# Mutations in a minibinder against a Steinernema hermaphroditum SKP1 protein

Target, an SKP1 component POZ domain-containing protein (possibly a single domain of it): MAFYLLETSDKQILKISPEALKMSAVLKATLNFYEQMGDSNENRTLKLLEVDSRTATKIVEYCEKFHEKKAVQSYHDLPKEELAFFTMDFGDLVQFANAVNYLAIDKAFKHVCKYINYTYVRYKTTEEIRRTFFQ

Starting binder, 80 residues: MDFFDEFDDEDEVEELDDIIRDFYEFWGDGDFLVPFLIFLAKALKKGKSPKEIAKILKKIRENFNDVEQARDFLKFYLNR

Computed backbone of the complex, before any changes:
């Protein structure tokens, strides 16, 4: 089984499977560009210029676990496994959301936004929302 | 550093609450509100003032009726 290497903004190296990598339109396009240039060695390293290793680890975990799952239309259809995955420090959750948006992992972005909405926004006062997002 | 530690003017807190309330009332679809909140928090962490954010959001509300276009513009503006 082939793996790709991701070099994070803080210079750490992570492995990602081809199936998980394809969740990212950005990384998929980068890989296609490298293949057009004839760069096809097995040590294929893609640089994540704006994503540190803490966040990248969570993104790889998400993509490895959920690449075969369909996008859902409602928070109530989010699988329990994704709800458990998103149960993390809010600052980390926002970093995850920003990074999956940057990497164009559309399913992850839609799902994390549904989670954030129902957990931190929908039933909260303006003051609670401000305290959560702008501490 | 803690973003809140840099945000210690009560007038600025009231202005930010007014912005959140206005956006919630105008575009009250939480699936679209959350991206705006995330991008706003990122901008404030980068040192943009609540007044700058309020001006941008006001212009977006006045010039866009399509929430997706408004969100994409805000994302582009705040990430440059």

The target site was mostly helical. Its hydrophobic residues included F109, C113, I116, V121, I129, F133 and F134, accompanied by polar N98, N101, N117 and T126 and charged D106, K114 and R130. The binder's first helix lay against target T126, I129, R130 and F134, and its second helix reached from target F109 to F134. Binder D17 and D31 formed salt bridges with target R130 and K114, respectively.

All structures and mutation effects were computed, and none was measured experimentally. Each mutant was made from the running best, initially the starting binder, and compared with it.

## L16V and V34M

The mutant carrying L16V and V34M was predicted to bind far worse. Binder L16, in helix 1, had packed against target R130 and F134, and V34, in helix 2, against target C113, I116 and N117. Valine may have fallen short at 16, or methionine may have crowded 34, but no reliable pose emerged to distinguish these explanations.

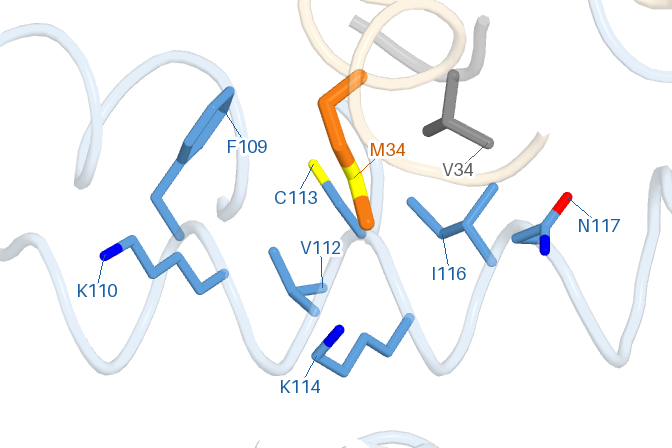
V34M laid onto the earlier design's pose near target C113, I116 and N117, with the old side chain gray, the new one orange and target residues blue. Only one of the repeated predictions is pictured each time, with dashes for its possible hydrogen bonds; a bond that most other predictions lack is treated as absent in the text.

## I38V and K45R

With I38V and K45R, both in helix 2, the modelled interface deteriorated sharply. Binder I38 had lightly touched a patch including target V94, A97, I116 and F133, whereas K45 had no persistent contact. Losing a methyl group at 38 could have loosened the fit, although the mutant's placement was too uncertain to show this.

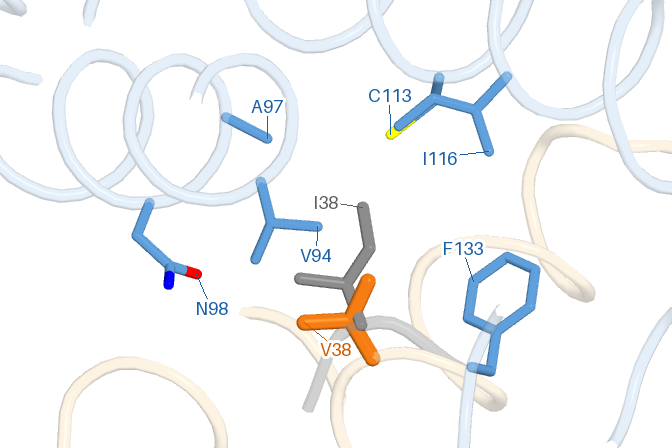
I38V beside target V94, A97, I116 and F133.

## Y24F and K75V

Y24F and K75V together were expected to reduce affinity. Binder Y24, in helix 1, had only grazed target R122, as K75, in helix 4, had grazed target N101. The mutations removed a hydroxyl and a positive charge, and left no dependable pose. Such faint contacts did not explain the decline.

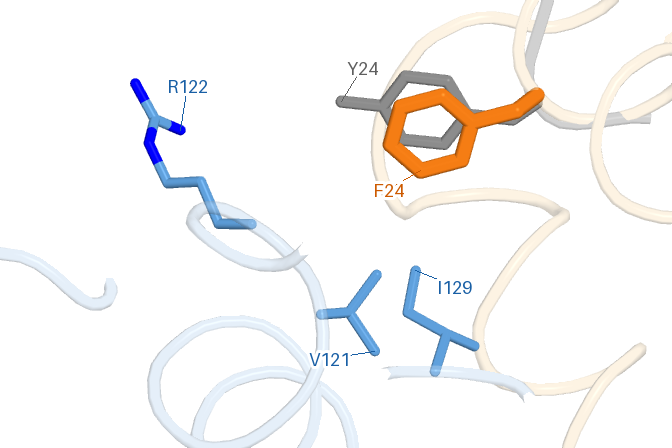
Y24F with target V121, R122 and I129.

## K42R and K45P

Introducing K42R and K45P into helix 2 made binding less likely, by the model. Binder K42 had brushed target N98, and K45 lacked a stable partner. Arginine preserved the charge at 42, but proline lacks the backbone NH that helical hydrogen bonding needs. A distorted helix was plausible, though the mutant could not be placed with confidence.

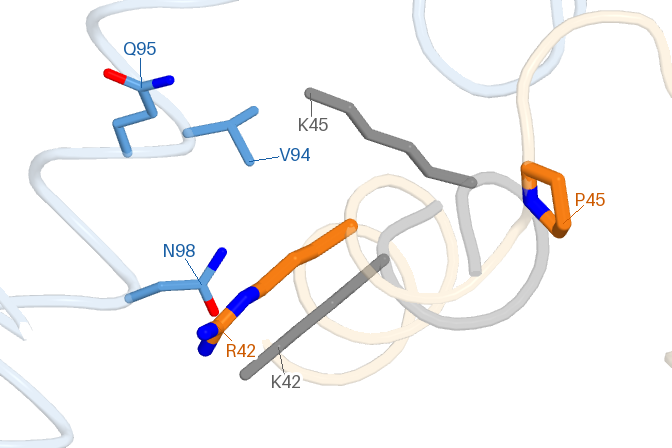
K42R and K45P near target V94, Q95 and N98.

## D31S and P35D

The combination of D31S and P35D was predicted to bind much worse. Serine could not reproduce the salt bridge from binder loop residue D31 to target K114. In helix 2, aspartate put a charge where P35 had rested on target F109 and C113. Either could have been costly, and the new contacts remained unresolved.

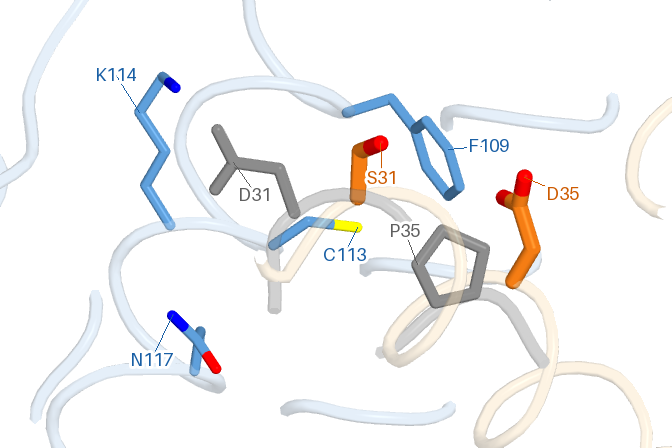
D31S and P35D laid onto the earlier design's pose, with target F109, C113 and K114.

## I20E and L40V

After I20E and L40V, the modelled interface deteriorated, with no trustworthy pose. Binder I20, in helix 1, had nestled among target T126, I129, R130 and F134, while L40, in helix 2, leaned on target F134. Burying glutamate in that largely nonpolar setting may have cost more than nearby R130 could repay. The effect of valine was not separated out.

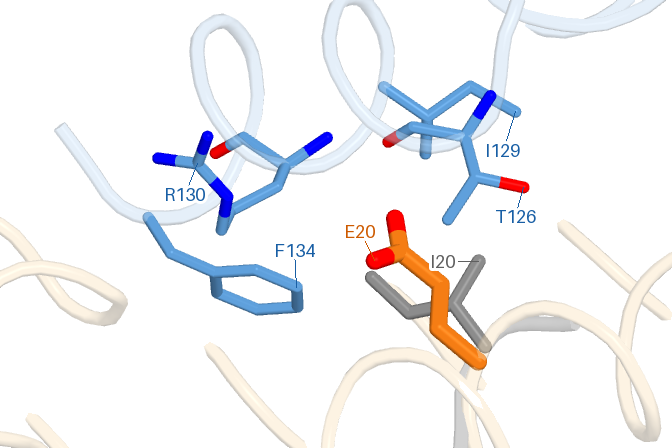
I20E laid onto the earlier design's pose among target T126, I129, R130 and F134.

## L37Q and I38F

L37Q and I38F, neighbours in helix 2, were expected to reduce affinity greatly. Binder L37 had filled a hydrophobic patch formed by target V121, I129, F133 and F134, which offered little to a polar amide. Phenylalanine also added bulk where I38 had lightly met target V94 and A97. Without a credible pose, both remained possible causes.

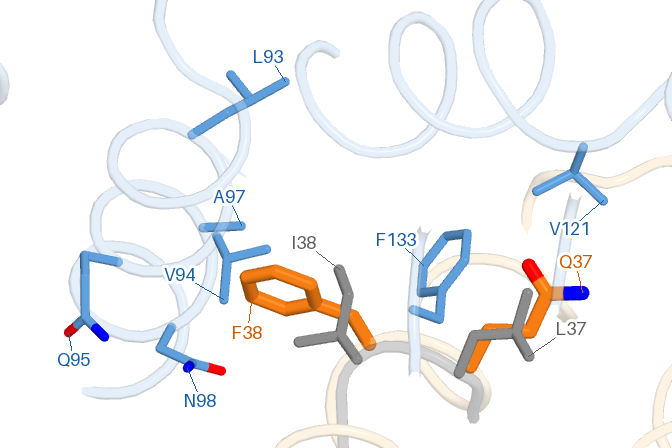
L37Q and I38F with target V94, A97, V121 and F133.

## F4M and L37E

By the model, the mutant with F4M and L37E was far less likely to bind, and its position on the target was uncertain. Binder F4, in helix 1, had made no lasting target contact. Glutamate at 37 brought a charge to the nonpolar patch around target I129, F133 and F134. Taken with L37Q, this suggested a need for a hydrophobic side chain there.

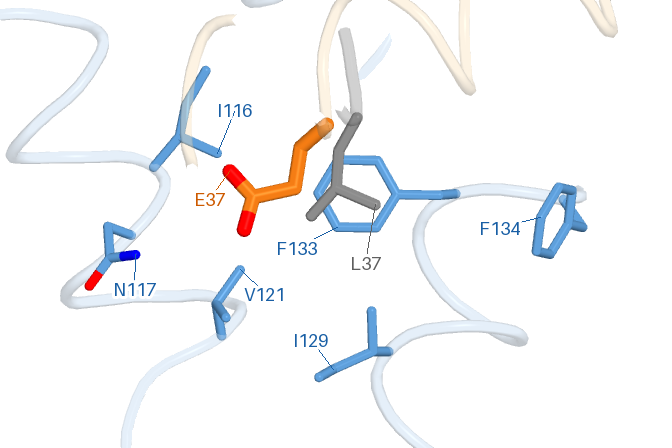
L37E beside target V121, I129, F133 and F134.

## F4D and L16R

Pairing F4D with L16R in helix 1 gave much worse predicted binding and no reliable pose. Arginine at binder position 16 may have been repelled by target R130 while packing poorly on target F134. Both the L16V and L16R mutants had given up leucine's fit, but an effect of F4D on the binder's fold could not be excluded.

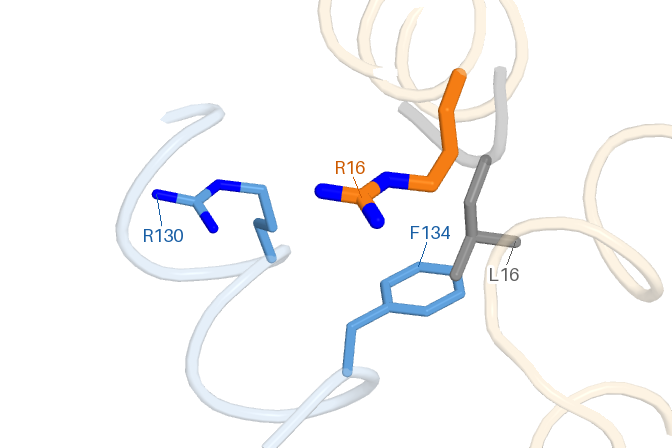
L16R next to target R130 and F134.

## D17M and V34T

With D17M and V34T, the modelled interface deteriorated severely. Binder D17, in helix 1, had packed on target T126 and R130, and methionine could not keep its salt bridge to the arginine. Threonine retained the shape of binder V34 but introduced a hydroxyl near target C113 and I116. Either change might have mattered, and no clear pose was obtained. The starting binder remained the running best.

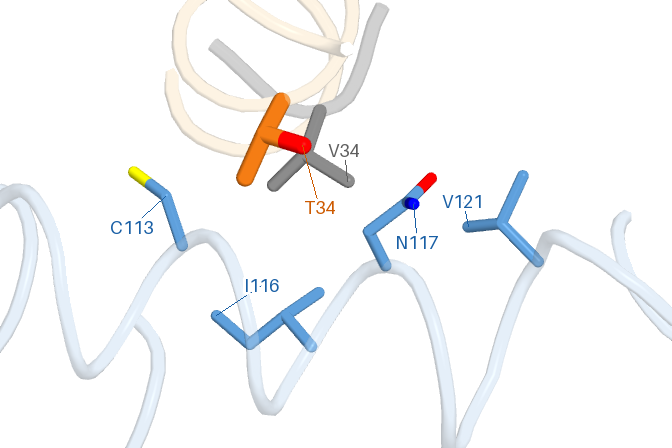
V34T with target C113, I116 and N117.

## V13N and L40A

The mutant with V13N and L40A was predicted to bind better and became the running best. Binder N13, in helix 1, still packed on target R130, and the smaller A40 still reached target F134. Elsewhere, binder D31 gained a hydrogen bond to target N117, while binder K42 and K75 settled against target N98 and N101, respectively. A small shift in seating may have helped, though neither mutation could be credited alone.

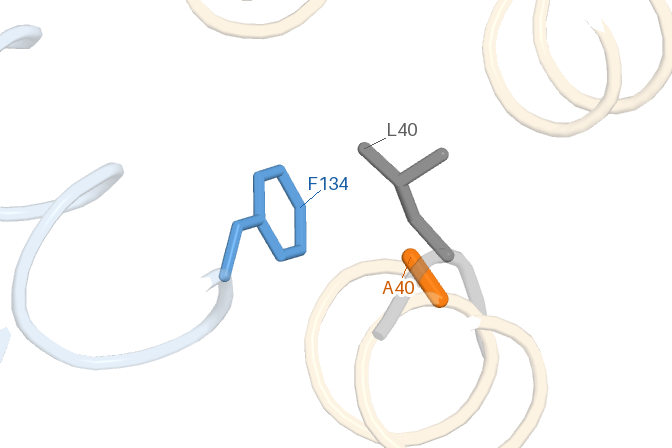
L40A beside target F134.

## D31E and K46A

D31E and K46A were expected to enhance affinity, and both were carried forward. Binder E31 kept the salt bridge to target K114, packed against target K114 and N117, and had a backbone hydrogen bond to N117. Its extra methylene may have added contact while preserving the charge. In helix 2, A46 gave up the faint touch of K46 on target E50, and its share of the gain was unknown.

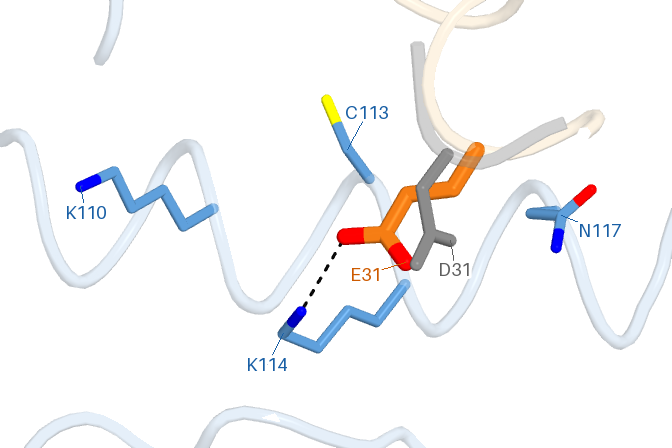
D31E with target C113, K114 and N117.

## L33R and K45L

Adding L33R and K45L to helix 2 made the binder far less likely to bind, by the model. Binder L33 had skimmed target V121 and I129, so arginine brought bulk and charge to a hydrophobic edge. K45 had no steady partner, and like the earlier substitutions there, K45L was not tested alone. The pose was too doubtful to establish a cause.

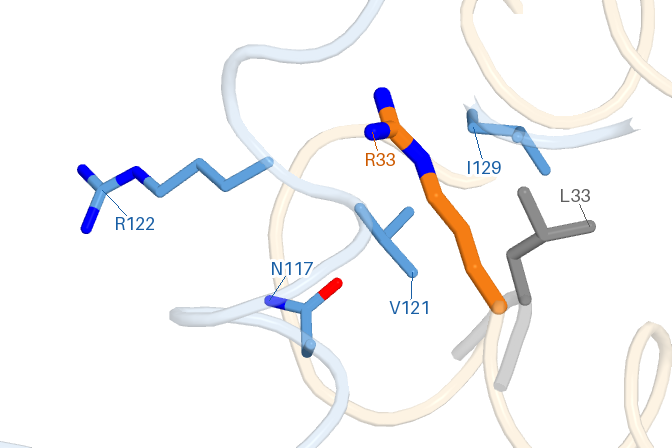
L33R near target V121, R122 and I129.

## A41G and R71I

With A41G and R71I, the modelled interface improved, giving a new running best. In helix 2, binder G41 kept light contact with target F133 and F134 but no longer brushed target V94. In helix 4, R71 had packed on target F109; I71 made no regular target contact, and binder K75 now packed on that ring.

Binder I38 lost its packing on target A97 and its backbone hydrogen bond to target N98, and binder K42 stopped packing on N98. The new arrangement at F109 may have outweighed these losses.

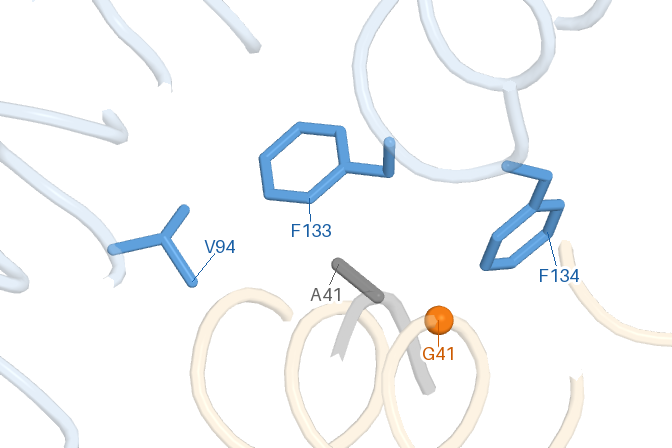
A41G with target V94, F133 and F134.

## E31N and L44R

E31N combined with L44R was predicted to bind worse and was not kept. Binder E31 had by then been packing only on target K114. N31 retained that contact and added packing and a hydrogen bond with target N117, but carried no charge. In helix 2, R44 scarcely reached target F134, where L44 had packed, and binder L37 also lost its packing there. Poorer coverage of this ring, or the missing negative charge, could have explained the decline.

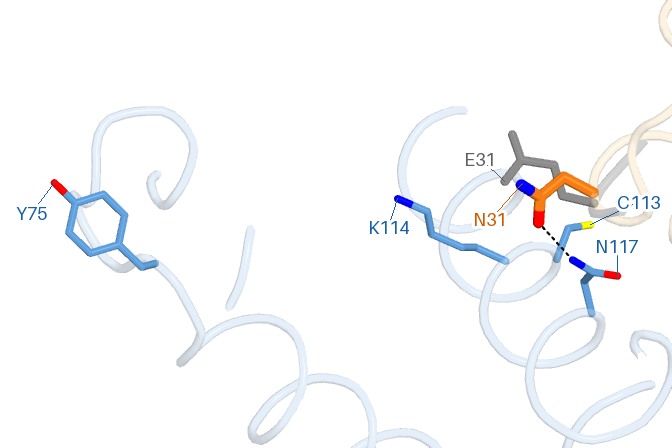
E31N with target C113, K114 and N117.

## I71R

The single reversion I71R was expected to reduce affinity, so isoleucine stayed. The restored arginine only grazed target F109, and binder K75 lost its packing on that residue. With G41 present, isoleucine was therefore favored despite having no steady target contact, perhaps because it left room for K75. Whether A41G itself helped remained open.

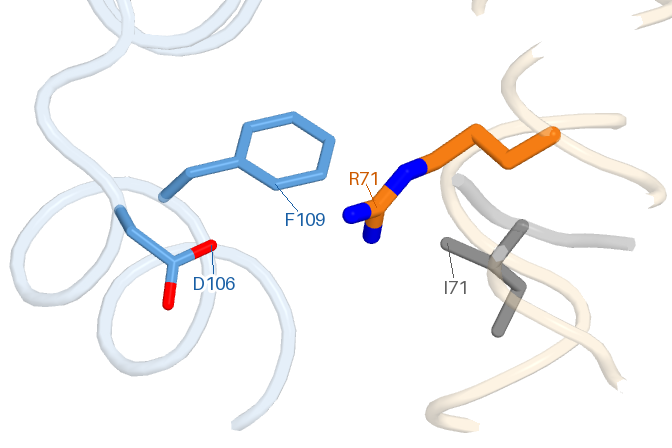
I71R near target D106 and F109.

## Y24K

Y24K alone was predicted to bind better and was retained. Binder Y24 had come to pack on target I129, whereas K24 only lightly touched target K124, T126 and I129. These contacts did not explain the improvement. A flexible, charged side chain may have suited this edge of an acidic binder better than an aromatic ring.

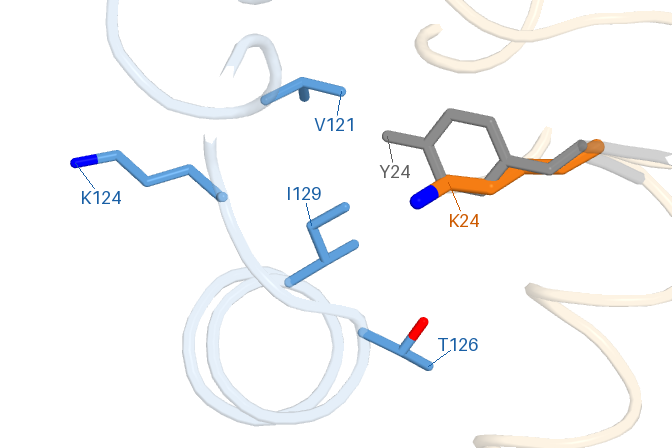
Y24K with target K124, T126 and I129.

## The resulting design

The best design overall carried V13N, Y24K, D31E, L40A, A41G, K46A and R71I. It was predicted to bind far better than the starting binder, and its interface was modelled with confidence.

Final sequence: MDFFDEFDDEDENEELDDIIRDFKEFWGDGEFLVPFLIFAGKALKAGKSPKEIAKILKKIRENFNDVEQAIDFLKFYLNR

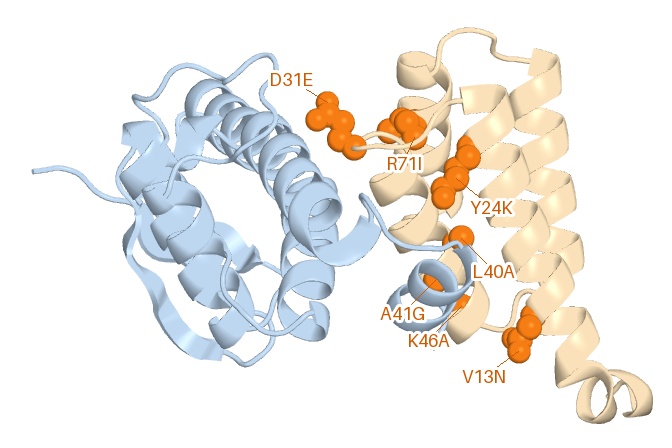
The whole final complex, with the target pale blue, the binder pale orange and side chains that differ from the start as orange spheres.

## What the predictions favored at this site

The predictions favored nonpolar coverage of target I129, F133 and F134. Binder L16, I20, L37, A40 and L44 converged on F134, with small alanine sufficient at 40. Binder V34 and P35 covered the area around target C113, extending to I116 and F109.

Polar groups complemented this core. Binder D17 formed a salt bridge and N13 a hydrogen bond with target R130. Binder F39 and K75 packed on target N101 and F109, and K75 also formed a salt bridge with target D106. An acidic residue at binder position 31 accompanied every improvement, although its bridge to target K114 did not persist. Single mutations supported lysine over tyrosine at 24 and isoleucine over arginine at 71.

The results argued against charged or polar replacements at binder positions 16, 20, 33, 34, 35, 37 and 44, resizing L16, V34 or I38, removing the charge of D17, and putting proline within helix 2 at 45. These cautions all came from double mutants, most with uncertain poses, so each remained an inference about the individual position.